User: The target is an EthD family reductase from Alphaproteobacteria, possibly just one domain of it.

Target sequence: MAVAQLLVYSNPAAGKEAEYNRWYDEQHIPDLLKIPGVVAAQRFTTDGGEWSYVTVYELDTADQAMVMEGIQSRVDTPAMVMSDAIDLETVKMVFCAAASPRQSR

Starting nanobody: QVQLVESGGGLVQAGGSLRLSCAASGISTRFYVIAWYRQDPGKQRALVARITANGNTIYDDSVKGRFTISRDNAKNTVHLQMNSLKPEDTAVYYCNAEAAFLGLDYWGQGTQVTVSS

Predicted complex (target, then binder):
């Protein structure tokens, strides 16, 4: 049961959108799913503005520090291969805790 | 283990040049904002120059036109070319690597630059 989410907003580097999507789907998402606390992921396109894409990671922990440490220890190692196709200067990460019970129809 | 090692400091006469190098291991500098800071005795470290992951550069006003920061991805090094040196450029210079959105911040040990009149 997911208790929190990590939202990652990002853009492809200029002219590298196909490579960015391939790397994100085939390499980056699988790497992130191996991090303790990360249990699911889905990517979305946005309706414009500053970011073209957002990835929603479902977390089974509210411990932001644990998840962040998991990312920090893996970034730019074989456990989390990075790519020049992502524009790192515009990346925004937002940790979200549940403000309410899940509501559905 | 991340390690940043500065080199290229030393004693130089005013008007001369030095080239500082920051060699990184345990990270690829191309994914980080790399900066040079200076520290005067009893003061906080002050930004001298920085280069972003996309290659954009920022300089303190006192060094614009004299200093140039550059990154060599093949050697995993960042350099500070220091031209037209002045006695007031005398300080300990530190290399810094930062990925702010990840909360990562690494520092080297520093290298002394001394400019004699």
């Amino acid at each position: 049961m997911a208790v929190a989410q990590l939202l990652v907003y990002s853009n492809p580097a200029a002219g590298k959108e196909a490579e960015y999507n391939r790397w994100y789907d085939e390499q980056h998402i699988p790497d992130l799913l191996k991090i303790p606390g990360v249990v699911a992921a889905q990517r979305f396109t946005t309706d414009g503005g500053e970011w073209s894409y957002v990835t929603v990671y479902e977390l089974d922990t509210a411990d932001q520090a644990m998840v962040m440490e998991g990312i920090q220890s893996r970034v730019d190692t074989p456990a989390m291969v990075m790519s020049d196709a992502i524009d790192l200067e515009t990346v925004k990460m937002v940790f979200c805790a549940a403000a309410s019970p899940r509501q559905s129809r | 283990q991340v390690q940043l090692v500065e080199s290229g400091g030393g004693l130089v006469q005013a008007g001369g040049s030095l080239r500082l190098s920051c060699a990184a291991s345990g990270i690829s500098t191309r994914f980080y904002v790399i900066a040079w800071y200076r520290q005067d005795p009893g003061k906080q470290r002050a930004l001298v120059a920085r280069i972003t992951a996309n290659g954009n550069t920022i300089y303190d006003d006192s060094v614009k036109g004299r200093f140039t920061i550059s990154r060599d991805n093949a050697k995993n090094t960042v350099h500070l070319q220091m031209n037209s040196l002045k006695p007031e450029d005398t300080a300990v210079y530190y290399c810094n690597a930062e990925a702010a959105f990840l909360g990562l911040d690494y520092w080297g040990q520093g290298t002394q630059v001394t400019v004699s009149s």

Where is the binding site?

Expert: Numbering each chain sequentially, the site spans the target's helical Met68, Ile71, Gln72, Leu88 and Glu89, strand residue Met93, and loop residues including Val75, Asp76, Met82, Asp84 and Val91. All structures and outcomes here are computed, not measured, and may be mistaken.

User: The first trial changes the binder's Ala99 to Arg, in CDR3. The alanine has no steady target contact. Is the predicted effect on affinity enhancing, neutral or detrimental?

Expert: Enhancing, so this becomes the baseline, the design to beat. Arg99 grazes the target's Val75, Asp76, Met82 and Leu88, and its positive charge probably suits acidic Asp76. That aspartate gains binder Ile27 as a neighbor, losing Ser28's hydrogen bond and Phe31's packing.

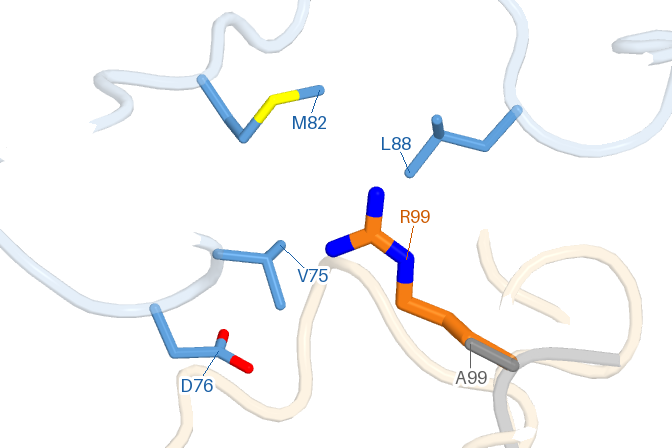
Ala99 to Arg beside Val75, Asp76, Met82 and Leu88, with the old side chain gray, the new one orange and target residues blue. Dashes in these pictures mark polar contacts in a single prediction; the description keeps to bonds found in a majority of the models.

User: Next come Phe31 to Trp, in CDR1, and Arg99 to Glu. Phe31 rests against the target's Met82, Ser83 and Leu88. Is the variant predicted to hold on as well?

Expert: No, far less well, and no reliable pose emerges. Glutamate may repel Asp76, or tryptophan may be too bulky; the pair cannot separate these.

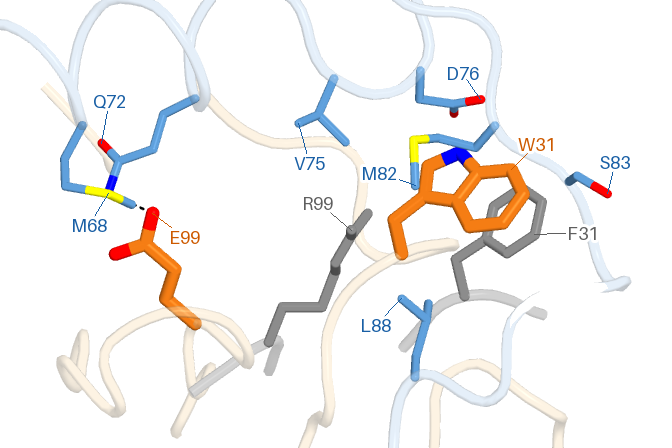
Phe31 to Trp and Arg99 to Glu, near target Asp76, Met82 and Leu88.

User: True or false: Phe31 to Ser, replacing that same ring, strengthens predicted binding.

Expert: False; it weakens. Serine only brushes Leu88, suggesting that this greasy patch needs more hydrophobic surface.

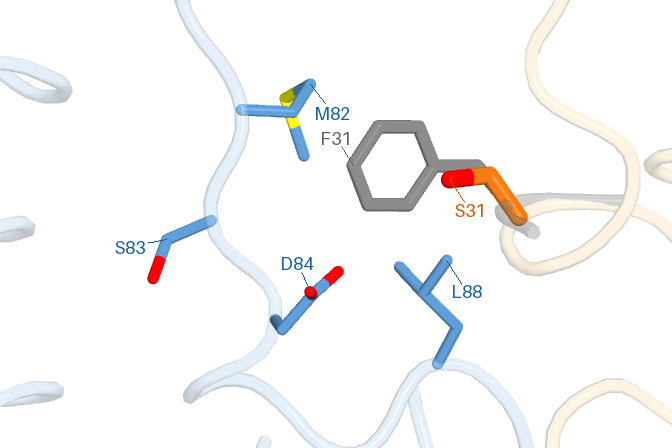
Phe31 to Ser, near target Met82, Ser83 and Leu88.

User: Binder Phe101, in CDR3, lies against the target's Val91 and Met93. How would you classify Phe101 to Trp?

Expert: Detrimental, by prediction. Tryptophan keeps both contacts, while binder Ala53 gains packing with Leu88 and Asn56 a hydrogen bond to Glu89. The contacts don't explain the loss.

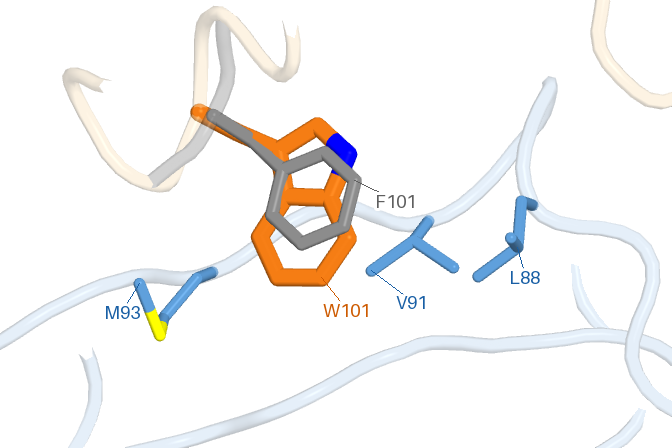
Phe101 to Trp, near target Leu88, Val91 and Met93.

User: Take Phe101 to Tyr with Thr57 to Leu, a CDR2 position lacking steady contact. Is the modelled hold as good?

Expert: Yes, and even better; both enter the baseline. Tyr101 adds Leu88 to Val91 and Met93, and Arg99 forms a salt bridge with Asp76, although Phe31 leaves Ser83. Leu57 stays off the target. Tyrosine's wider coverage is a plausible cause, but neither substitution is tested alone.

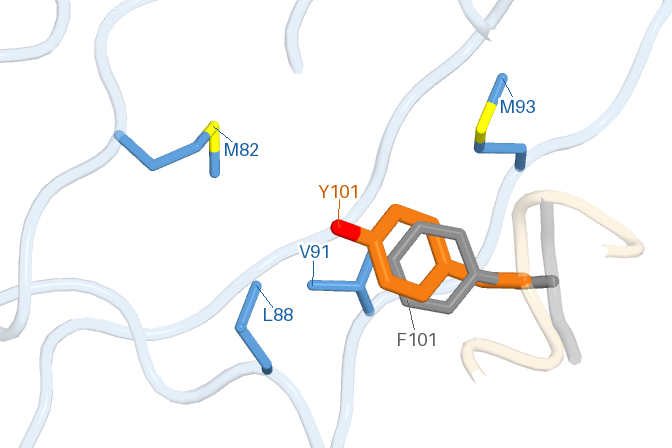
Phe101 to Tyr, near target Leu88, Val91 and Met93.

User: In CDR3, Leu102 touches the target's Val75 and Met93, and its backbone hydrogen-bonds to Gln72. True or false: Leu102 to Asp improves predicted binding.

Expert: False; it gets far weaker, with no dependable pose. Burying a charge among hydrophobic side chains is probably too costly.

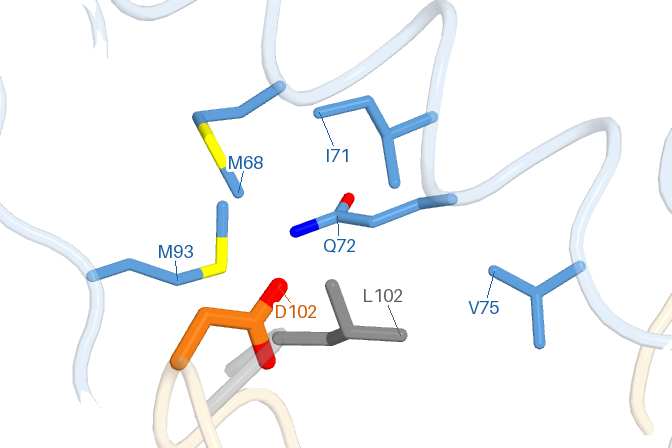
Leu102 to Asp, near target Gln72, Val75 and Met93.

User: Ala53, in CDR2, just grazes the target's Glu89. What is the predicted effect of Ala53 to Thr?

Expert: Enhancing, and it joins the baseline. Thr53 settles against Leu88, where its short, branched side chain likely fills a small gap.

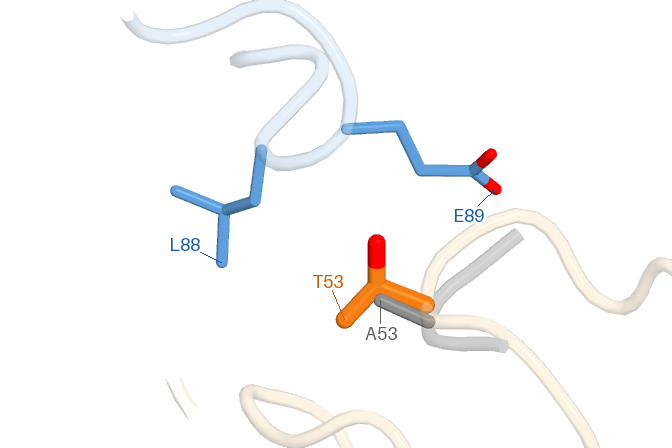
Ala53 to Thr, near target Leu88 and Glu89.

User: With Thr53 to Arg at that Leu88 contact, is the variant expected to hold on as well?

Expert: No, less well. Arginine keeps Leu88 and adds packing, a salt bridge and a backbone hydrogen bond with Glu89. However, binder Thr52 loses Glu89 and Leu102 loses Ile71, so the long side chain may shift the whole fit.

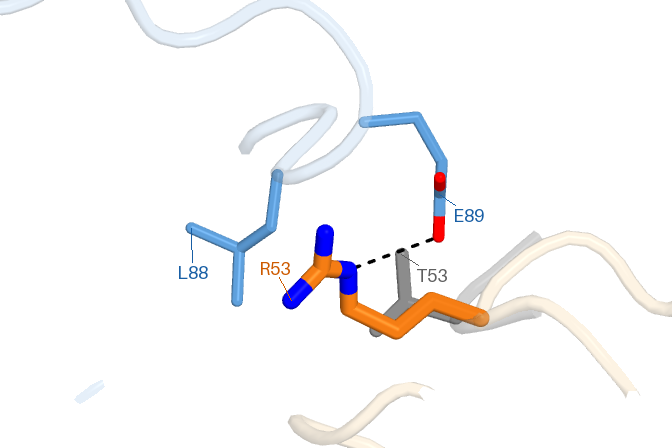
Thr53 to Arg, near target Leu88 and Glu89.

User: Leu102 now nestles among the target's Ile71, Val75 and Met93, still bonded to Gln72. True or false: Leu102 to Phe strengthens computed binding.

Expert: False; it drops sharply, and the pose becomes uncertain. Phenylalanine is hydrophobic too, so shape seems to matter as well.

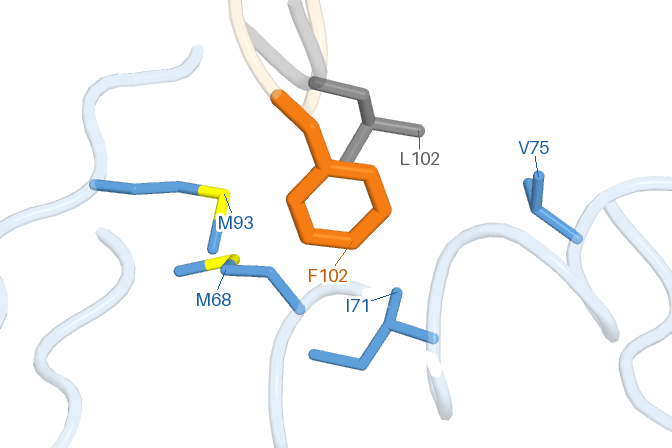
Leu102 to Phe, near target Ile71, Val75 and Met93.

User: Classify Ser28 to Thr together with Thr52 to Leu. Ser28, in CDR1, skims the target's Asp76, while Thr52, in CDR2, leans on Glu89.

Expert: Neutral in the prediction, so the baseline stands. Both replacements keep those contacts, and Phe31 regains Ser83. Position 52 apparently can do without a hydroxyl.

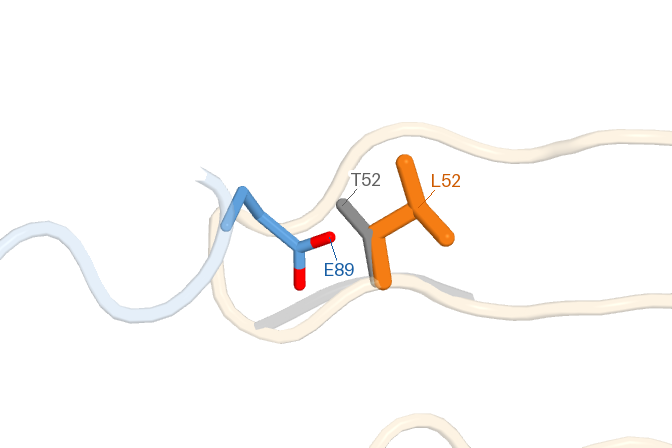
Thr52 to Leu, beside target Glu89.

User: At that light Asp76 contact, is a Ser28 to Leu variant predicted to hold on as well?

Expert: No, far less well, with no trustworthy pose. So faint a contact doesn't explain this; perhaps the loop needs a small polar residue here.

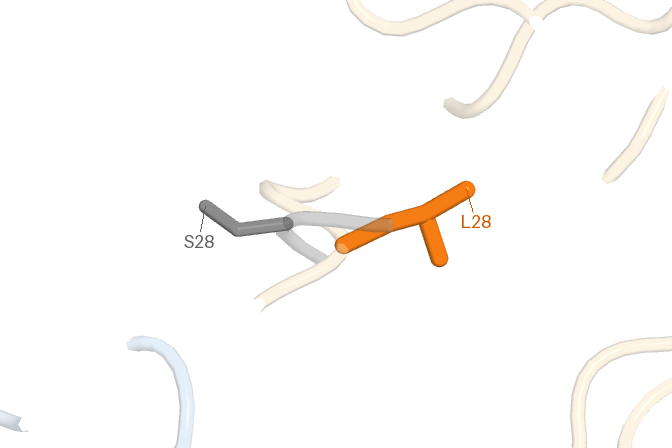
Ser28 to Leu, laid onto the earlier design's pose, with no target residue close enough to draw.

User: True or false: Ser28 to Thr plus Gly103 to Asn strengthens predicted binding. The CDR3 glycine has no stable target contact.

Expert: False; it is essentially unchanged, and neither is kept. Thr28 skims Asp76, and Asn103 brushes Met68 and Gln72, probably too lightly to matter.

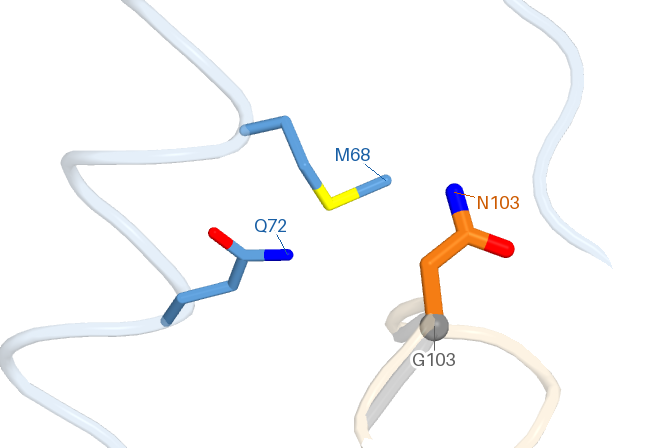
Gly103 to Asn, near target Met68 and Gln72.

User: Classify Tyr101 to Trp with Leu102 to Lys. The old pair covers the target's Ile71, Val75, Leu88, Val91 and Met93.

Expert: Strongly detrimental, as modelled, leaving no credible pose. Both may contribute: tryptophan already fares poorly at 101, and lysine brings charge to a hydrophobic spot.

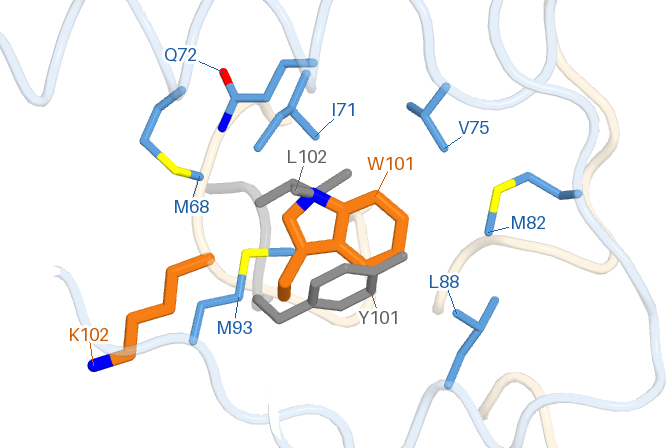
Tyr101 to Trp and Leu102 to Lys, near target Ile71, Val75, Leu88 and Met93.

User: Phe31 contacts the target's Met82 and Leu88, while neighboring Tyr32 packs against Asp76 and hydrogen-bonds to it. With Phe31 to Leu and Tyr32 to Asp, is the predicted hold as good?

Expert: No, it is much weaker, and the pose is unresolved. Asp32 could repel Asp76, and leucine offers less surface, but their effects can't be separated.

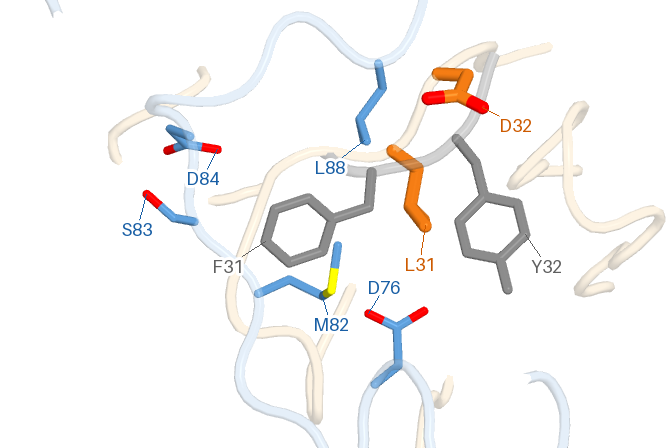
Phe31 to Leu and Tyr32 to Asp, near target Asp76, Met82 and Leu88.

User: Asn54, in CDR2, sits against the target's Glu89. True or false: Asn54 to Trp improves expected binding.

Expert: False; it falls steeply. Tryptophan meets the target's Ala13 instead, and binder Ile27 loses Asp76. The large ring probably fits poorly beside Glu89.

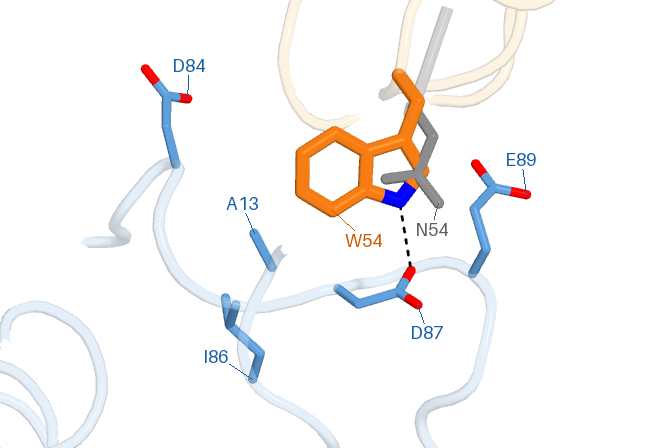
Asn54 to Trp, near target Ala13, Asp87 and Glu89.

User: Classify Tyr32 to Phe with Thr53 to Tyr. The old residues engage the target's Asp76 and Leu88, respectively.

Expert: Detrimental, the prediction says. Phe32 loses the hydrogen bond and hardly reaches Asp76, which trades binder Ile27 for Phe31. Tyr53 covers Leu88 and Glu89, but as with arginine, Thr52 loses Glu89 and Leu102 loses Ile71. The missing hydroxyl, the added bulk or both could be responsible.

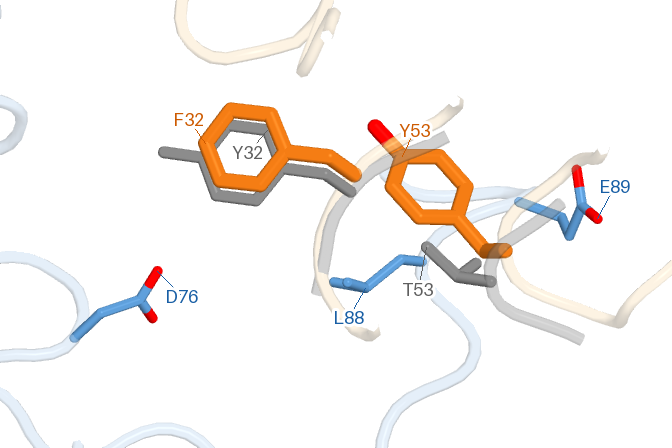
Thr53 to Tyr and Tyr32 to Phe, near target Asp76, Leu88 and Glu89.

User: Which design is best overall?

Expert: The one carrying Ala53 to Thr, Thr57 to Leu, Ala99 to Arg and Phe101 to Tyr. It is predicted to bind far better than the start, with a confidently modelled interface.

Final sequence: QVQLVESGGGLVQAGGSLRLSCAASGISTRFYVIAWYRQDPGKQRALVARITTNGNLIYDDSVKGRFTISRDNAKNTVHLQMNSLKPEDTAVYYCNAERAYLGLDYWGQGTQVTVSS

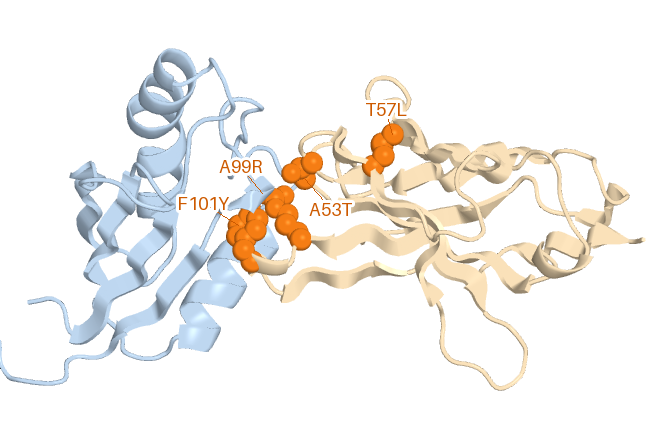
The final complex, with the target pale blue, the binder pale orange and side chains that differ from the start as orange spheres.

User: What does this target want from a binder?

Expert: The predictions favor closely fitted hydrophobic packing: binder Phe31 on the target's Met82 and Leu88, Thr53 on Leu88, Tyr101 across Leu88, Val91 and Met93, and Leu102 among Ile71, Val75 and Met93, its backbone bonded to Gln72. They also favor positive or polar partners for the target's acids: Arg99 and Tyr32 at Asp76, Arg30 at Asp84, and Asn54 beside Glu89.

They disfavor serine at binder position 31, leucine at 28, bulk at 53 and 54, tryptophan at 101, and charge or a phenyl ring at 102. Acids facing Asp76 also look unfavorable, though they appear only in paired substitutions. Extra contacts, even a salt bridge, need not help when others are lost.